# Substitutions in a nanobody directed at a DUF433 protein

The target was a DUF433 domain-containing protein from the Bacteroidota/Chlorobiota group.

Target sequence: MNTVNERITINPEQCGGQPCIRGMRIRVIDILDLLSSGLSVKEILTELPDLEKEDIKSAIKFARNRTNNN

Starting nanobody, numbered sequentially along the chain: QVQLQESGGGLVQPGGSLRLSCAASGSTISKYYMGWYRQAPGKQREQVATITIRGLTLYADSVKGRFTISRDNAKNTVYLQMNSLKPEDTAVYYCNAFEGKYTSPEGDSWGQGTQVTVSS

The predicted pose of the binder on its target:
């Protein structure tokens, strides 16, 4: 398991090697898809109670950094 | 321990549909996160769909919009409705269950698998 930052991990045996939350089977892109489908942060945390507010923030930061890197 | 049995696999033409069932025994599914994985010849096992305890669904990109995971608490059964099937969907499909954190699948309860073949 490779930890990219405190809350984002990459493990080839989980999520097809995509960035995931803290070794969980929840991908960064899953978080983004839930937000884009209209769920609020509060609703996401209710549906996925193992997540924390900081996990969602970390997913957004991770995705932003990917779009801004040259 | 929950025990899982898949059914509903078979041979289907491209564009067709199948519904897989995962019947659970030994415990109610209401306390489990339920999911489907698949493994094609020569490929790594991949997550296809997950349904949380509260009913939120998550899908692999390759099946989004075509597959729907659902549960029927009265029948203690989880389903995978597969529409618009493609040859690349050919695989053995496995049902799994876990009640812990979203971690690696090695500690999950697993079914024995059902073969889905999409061929003309």
């Amino acid at each position: 398991m490779n930890t990219v930052n405190e809350r984002i991990t990459i493990n080839p045996e989980q999520c097809g090697g995509q960035p995931c939350i803290r070794g969980m089977r929840i991908r960064v892109i899953d978080i983004l898809d839930l937000l884009s489908s209209g769920l609020s942060v509060k609703e996401i945390l209710t549906e996925l109670p193992d997540l924390e507010k900081e996990d969602i923030k970390s997913a957004i930061k991770f995705a932003r950094n990917r779009t801004n890197n040259n | 321990q929950v025990q899982l049995q898949e059914s509903g696999g078979g041979l289907v033409q491209p564009g067709g549909s199948l519904r897989l069932s995962c019947a659970a025994s030994g415990s109610t599914i209401s306390k489990y996160y339920m999911g489907w994985y698949r493994q094609a010849p020569g490929k790594q096992r991949e997550q296809v769909a997950t349904i949380t305890i509260r009913g939120l669904t998550l899908y692999a990109d390759s099946v989004k919009g075509r597959f729907t995971i659902s549960r029927d608490n009265a029948k203690n059964t989880v389903y995978l409705q597969m529409n618009s099937l493609k040859p690349e969907d050919t695989a053995v499909y496995y049902c799994n269950a876990f009640e812990g954190k979203y971690t690696s699948p090695e500690g999950d309860s697993w079914g024995q698998g059902t073969q889905v073949t999409v061929s003309s």

All structures were computed rather than measured, so every effect on binding should be read as a prediction.

1. The first mutant was T52F+Y59V, both in the binder's CDR2. T52 had grazed target E47 and L48, and the backbone of Y59 had hydrogen-bonded to target R27. Against the starting design, the advantage in predicted binding went to the starting design. The mutant could not be placed reliably on the target. A phenyl ring may have been too large for position 52, but the effect of valine at 59 could not be separated from it.

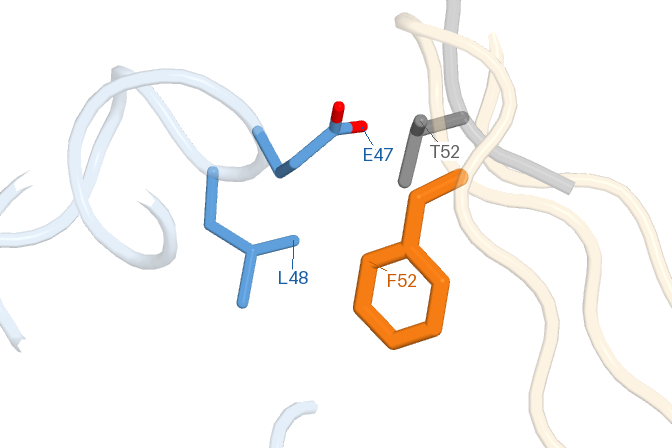
T52F near target E47 and L48, with the old side chain in gray, the new one in orange and target residues in blue. Only one of the repeated predictions is pictured each time, with dashes for its possible hydrogen bonds; the text counts only contacts that most of the models share.

2. Consider S104A in CDR3, where the serine's backbone had formed a hydrogen bond with target R25. It tended to leave predicted binding alone, and the starting design remained the current lead. Alanine only brushed target Q14 and R25, and the hydrogen bonds from binder Y37 and Y102 to R25 also disappeared. These bonds were apparently dispensable, perhaps because other binder residues still held the arginine.

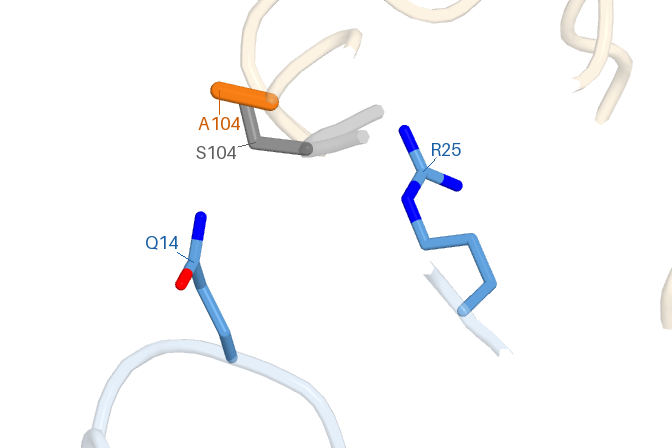
S104A with target Q14 and R25.

3. T52Q+D108I changed the threonine beside target E47 and L48, along with a CDR3 aspartate that had formed a salt bridge with target R25. Relative to the current lead, the pair seemed to disfavor complex formation in the model. No dependable arrangement of the complex emerged. Isoleucine cannot balance an arginine's charge, and glutamine needs more room than threonine, so either could have been responsible.

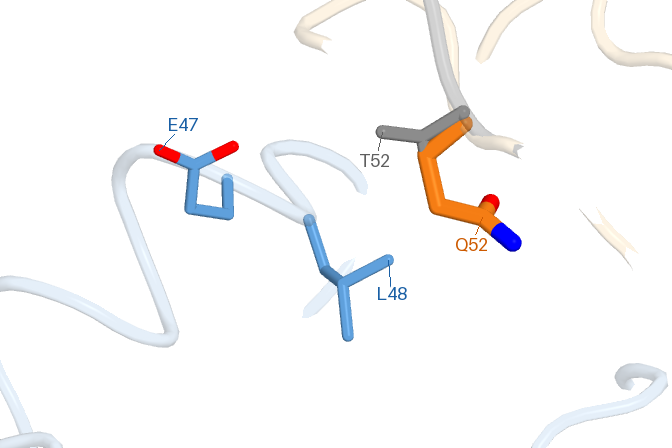
T52Q near target E47 and L48, with the mutant laid onto the earlier pose.

4. Y102W+P105E altered two CDR3 residues. Y102 had rested against target M24, R25, I26 and L48, with a main-chain hydrogen bond to R25, while P105 had only skimmed R25. Judged against the current lead, the computed effect on binding was neutral, and neither substitution was kept. Tryptophan preserved the tyrosine's contacts and reached target D50, but the glutamate formed no salt bridge with R25. Elsewhere, binder T52 gained a hydrogen bond to target E47, binder K101 gained one to target R25, and binder T103 met target M24. The added contacts brought no evident benefit.

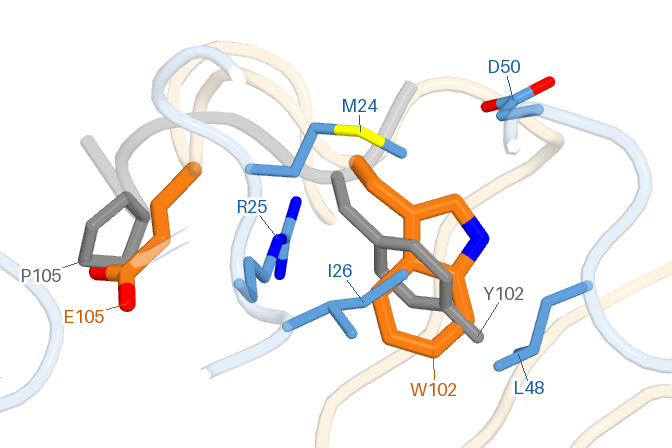
Y102W+P105E with target M24, R25, I26, L48 and D50.

5. S104F+D108N replaced two partners of target R25, one linked through its backbone and the other by a salt bridge. The mutant was predicted to be a poorer binder than the current lead, and its position on the target was uncertain. Asparagine resembles aspartate in shape but lacks its charge, which suggested a role for the salt bridge, although the bulky phenylalanine may also have interfered.

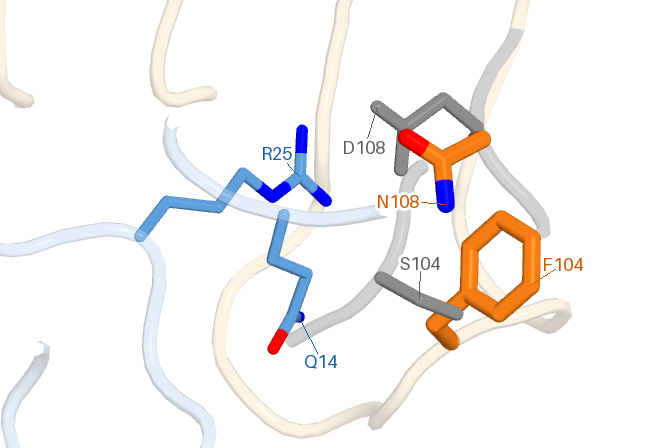
S104F+D108N near target Q14 and R25, with the mutant laid onto the earlier pose.

6. F98L+D108W exchanged the CDR3 phenylalanine that had lain against target R25 and the aspartate that had paired with it. Put simply, the binder was expected to stick less tightly than the current lead. The model settled on no trustworthy complex. An aromatic face and a carboxylate are complementary partners for an arginine's flat, positive guanidinium group, and this mutant had given up both original partners at once.

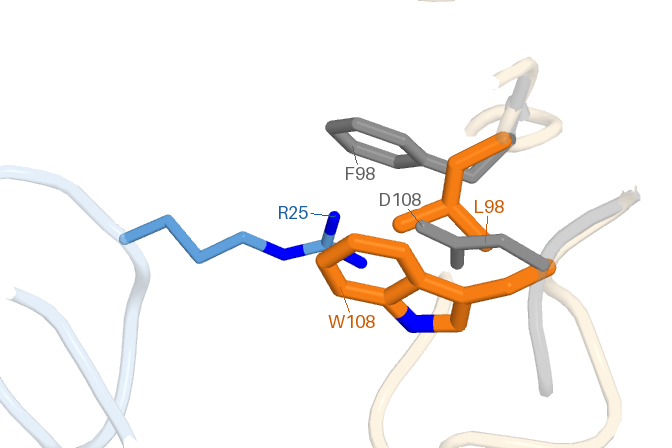
F98L+D108W near target R25, with the mutant laid onto the earlier pose.

7. Y102S removed the ring that had covered target M24, R25, I26 and L48. Against the current lead, the advantage in predicted binding went to the mutant, which became the new lead. Serine hydrogen-bonded to R25, while binder T103 settled against target G23 and binder P105 against R25. The salt bridge between binder D61 and target R27 was lost. Since tryptophan had offered no gain here, a small residue may have allowed CDR3 to fit more comfortably around the arginine.

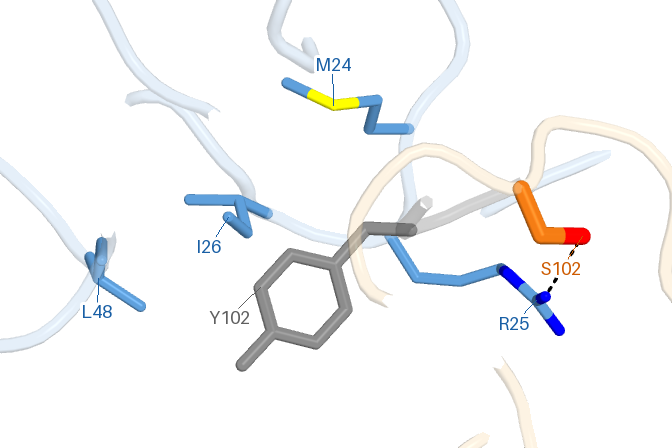
Y102S with target M24, R25, I26 and L48.

8. Consider next F98L+S102H, which replaced the ring beside target R25 and the serine hydrogen-bonded to it. This pair worsened predicted binding greatly relative to the current lead and yielded no credible bound structure. Histidine restored bulk at 102, and leucine removed the aromatic face at 98. F98L had now appeared in two weaker mutants, although never alone.

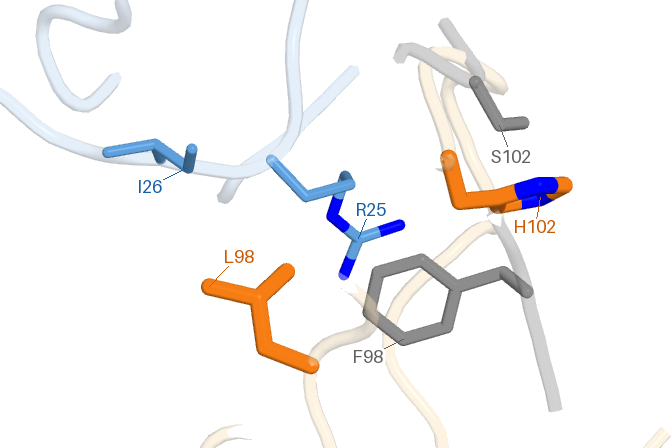
F98L+S102H near target R25 and I26.

9. Y59F+K101P combined a change in CDR2, where the backbone of Y59 had bonded to target R27, with one in CDR3, where K101 had leaned on target D50. Relative to the current lead, the pair seemed to favor complex formation in the model, and both substitutions were carried forward. F59 kept the backbone bond, which needed no phenolic hydroxyl. P101 contacted target M24, R25, I26 and D50 and made a main-chain hydrogen bond with R25. Binder T103 left target Q14 and G23 and bonded to R25 through both backbone and side chain, while binder S102 lost its bond. Proline plausibly stiffened the loop and supplied a compact nonpolar surface, though its contribution was not isolated.

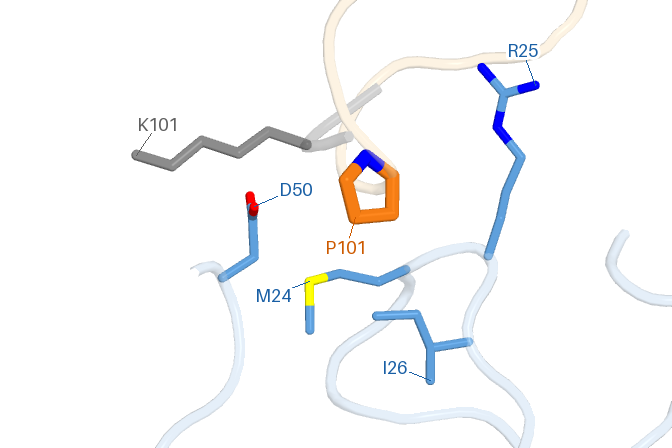
K101P with target M24, R25, I26 and D50, the old binder laid onto the new pose.

10. L56V shortened a CDR2 leucine that had nestled among target L34, E47 and L48. Judged against the current lead, the effect was a reduction in predicted binding, and leucine was retained. Valine still met L34 and E47 but no longer reached L48. Being one carbon smaller, it probably covered this largely nonpolar patch less fully in these surroundings.

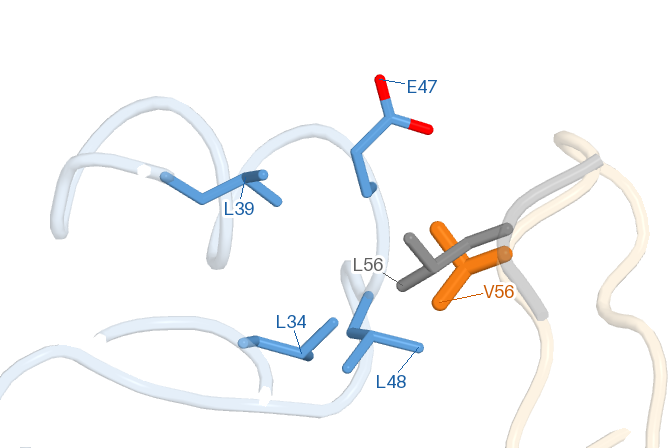
L56V with target L34, L39, E47 and L48.

11. T52A+L56V repeated that substitution and also trimmed T52, which had made slight contact with target E47 and L48. The mutant was predicted to be a better binder than the current lead and took its place. Alanine's contacts remained slight, but V56 now reached target L34, E47 and L48, and its backbone hydrogen-bonded to E47. Binder R54 lost a salt bridge with E47, and binder P101 no longer pressed against target R25. Comparison with the preceding mutant showed that T52A made the difference when valine occupied 56, perhaps by letting CDR2 sit closer to the target. T52A was not tested alone.

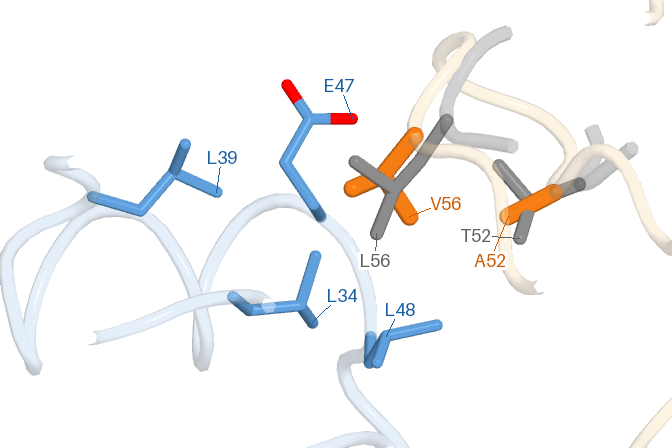
T52A+L56V with target L34, L39, E47 and L48.

12. F98Y+P101G added a hydroxyl to the ring beside target R25 and removed the proline that had contacted target M24, I26 and D50 and bonded to the R25 backbone. Put simply, the binder was expected to stick far less tightly than the current lead. Y98 still lay against R25, but G101 kept only a faint contact with D50. Binder T103 abandoned its bonds to R25 and returned to target Q14 and G23, binder S102 regained its bond to R25, and binder L58 parted from target L34. Flexible glycine may have undone the loop arrangement seen with proline, though the tyrosine could have contributed.

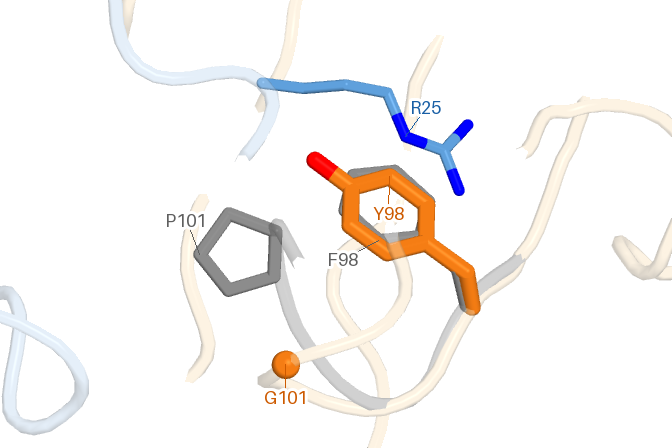
F98Y+P101G near target R25, with the old binder laid onto the new pose.

13. Y33R+T57I changed two peripheral residues. Y33 in CDR1 had lightly touched target L48, P49 and D50, and T57 in CDR2 had grazed target L34. Against the current lead, the advantage in predicted binding went to the lead by a wide margin. The mutant found no convincing placement, and the sparse original contacts did not explain so large an effect.

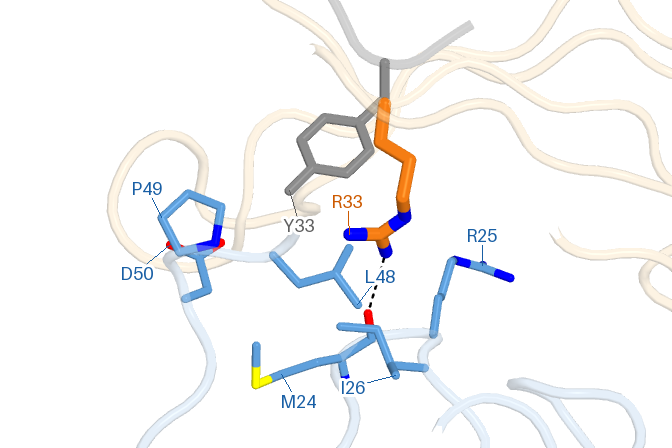
Y33R near target M24, R25, I26, L48, P49 and D50.

14. Consider F98G+P101G, which stripped away the ring beside target R25 and the proline against target M24, I26 and D50. It worsened predicted binding sharply relative to the current lead, leaving the complex poorly defined. Two glycines probably cost CDR3 both contact surface and rigidity.

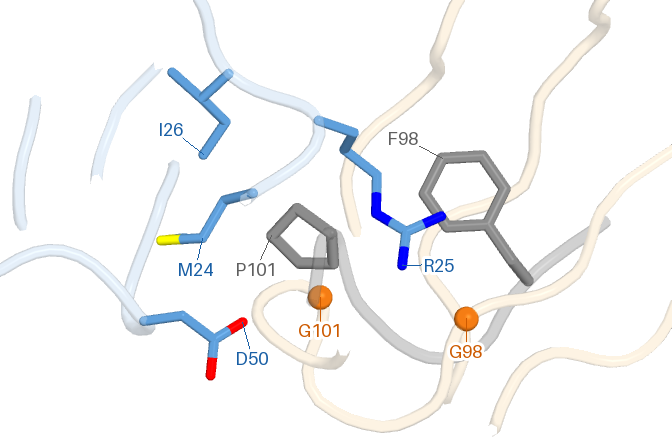
F98G+P101G near target M24, R25, I26 and D50.

15. S104H placed an imidazole at the position whose backbone had bonded to target R25. Relative to the current lead, it seemed to leave modeled complex formation unaffected, and serine was kept. Histidine made only glancing contact with R25, without the hydrogen bond. As with alanine earlier, losing that bond appeared to cost little.

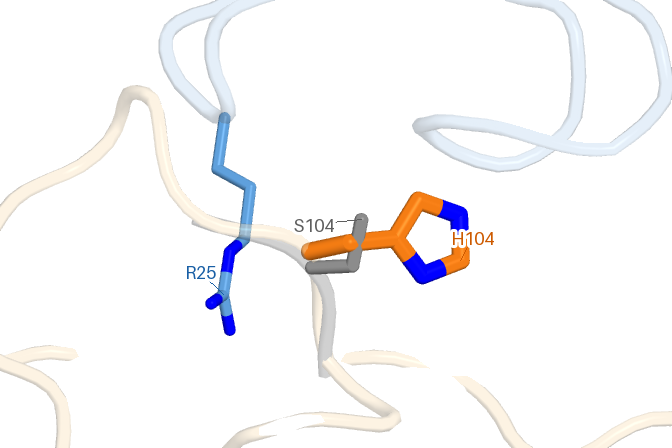
S104H with target R25.

16. T103Y replaced the CDR3 threonine that had held target R25 through both backbone and side chain. Judged against the current lead, the effect was a large reduction in predicted binding. Tyrosine lay against target Q14 and R25 but made neither hydrogen bond. Binder S104 and P105 lost their hold on R25, and the salt bridge from binder D61 to target R27, present again in the lead, broke. The large ring probably displaced a loop that the short threonine had helped anchor.

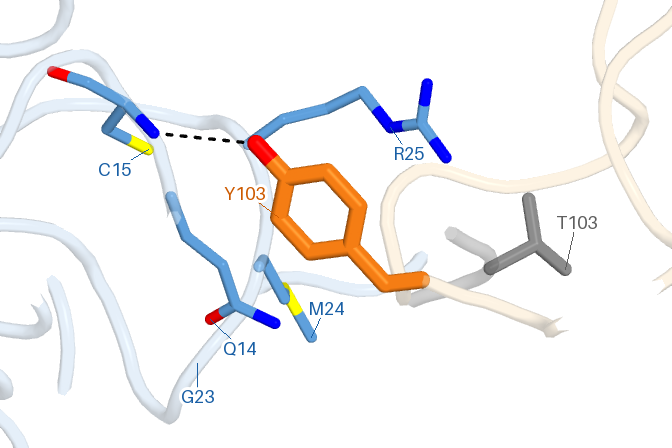
T103Y with target Q14, C15, G23, M24 and R25.

The best design overall was mutant 11, carrying T52A+L56V+Y59F+K101P+Y102S. Its predicted binding was far better than that of the starting nanobody, and its interface was modeled with confidence.

Final sequence: QVQLQESGGGLVQPGGSLRLSCAASGSTISKYYMGWYRQAPGKQREQVATIAIRGVTLFADSVKGRFTISRDNAKNTVYLQMNSLKPEDTAVYYCNAFEGPSTSPEGDSWGQGTQVTVSS

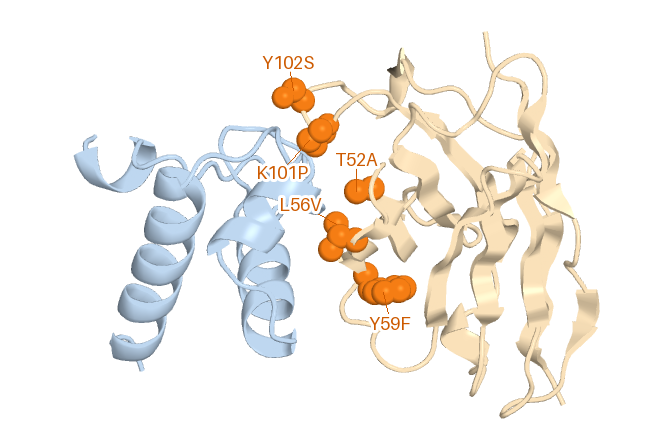
The final complex, with the target in pale blue, the binder in pale orange and side chains that differ from the start as orange spheres.

The predictions favored a binder that surrounded target R25 with CDR3: an aromatic ring at 98, a small hydrogen-bonding threonine at 103, proline at 105 and a carboxylate at 108. They also favored compact, rigid proline at 101, against target M24, I26 and D50, followed by a small serine at 102. Position 104 tolerated alanine or histidine.

In CDR2, the preferred combination was alanine at 52 with valine at 56, fitted against target L34, E47 and L48, while binder L58 covered target D30 and L34. The backbone of binder F59 and the framework residue D61 engaged target R27, and binder K64 paired with target D33, although these charged framework positions were never varied.

The predictions argued against tyrosine at 103 and against valine at 56 while threonine remained at 52. They also disfavored larger residues at 52, glycine at 101, replacement of F98 or D108, and Y33R+T57I, but that evidence came only from paired substitutions.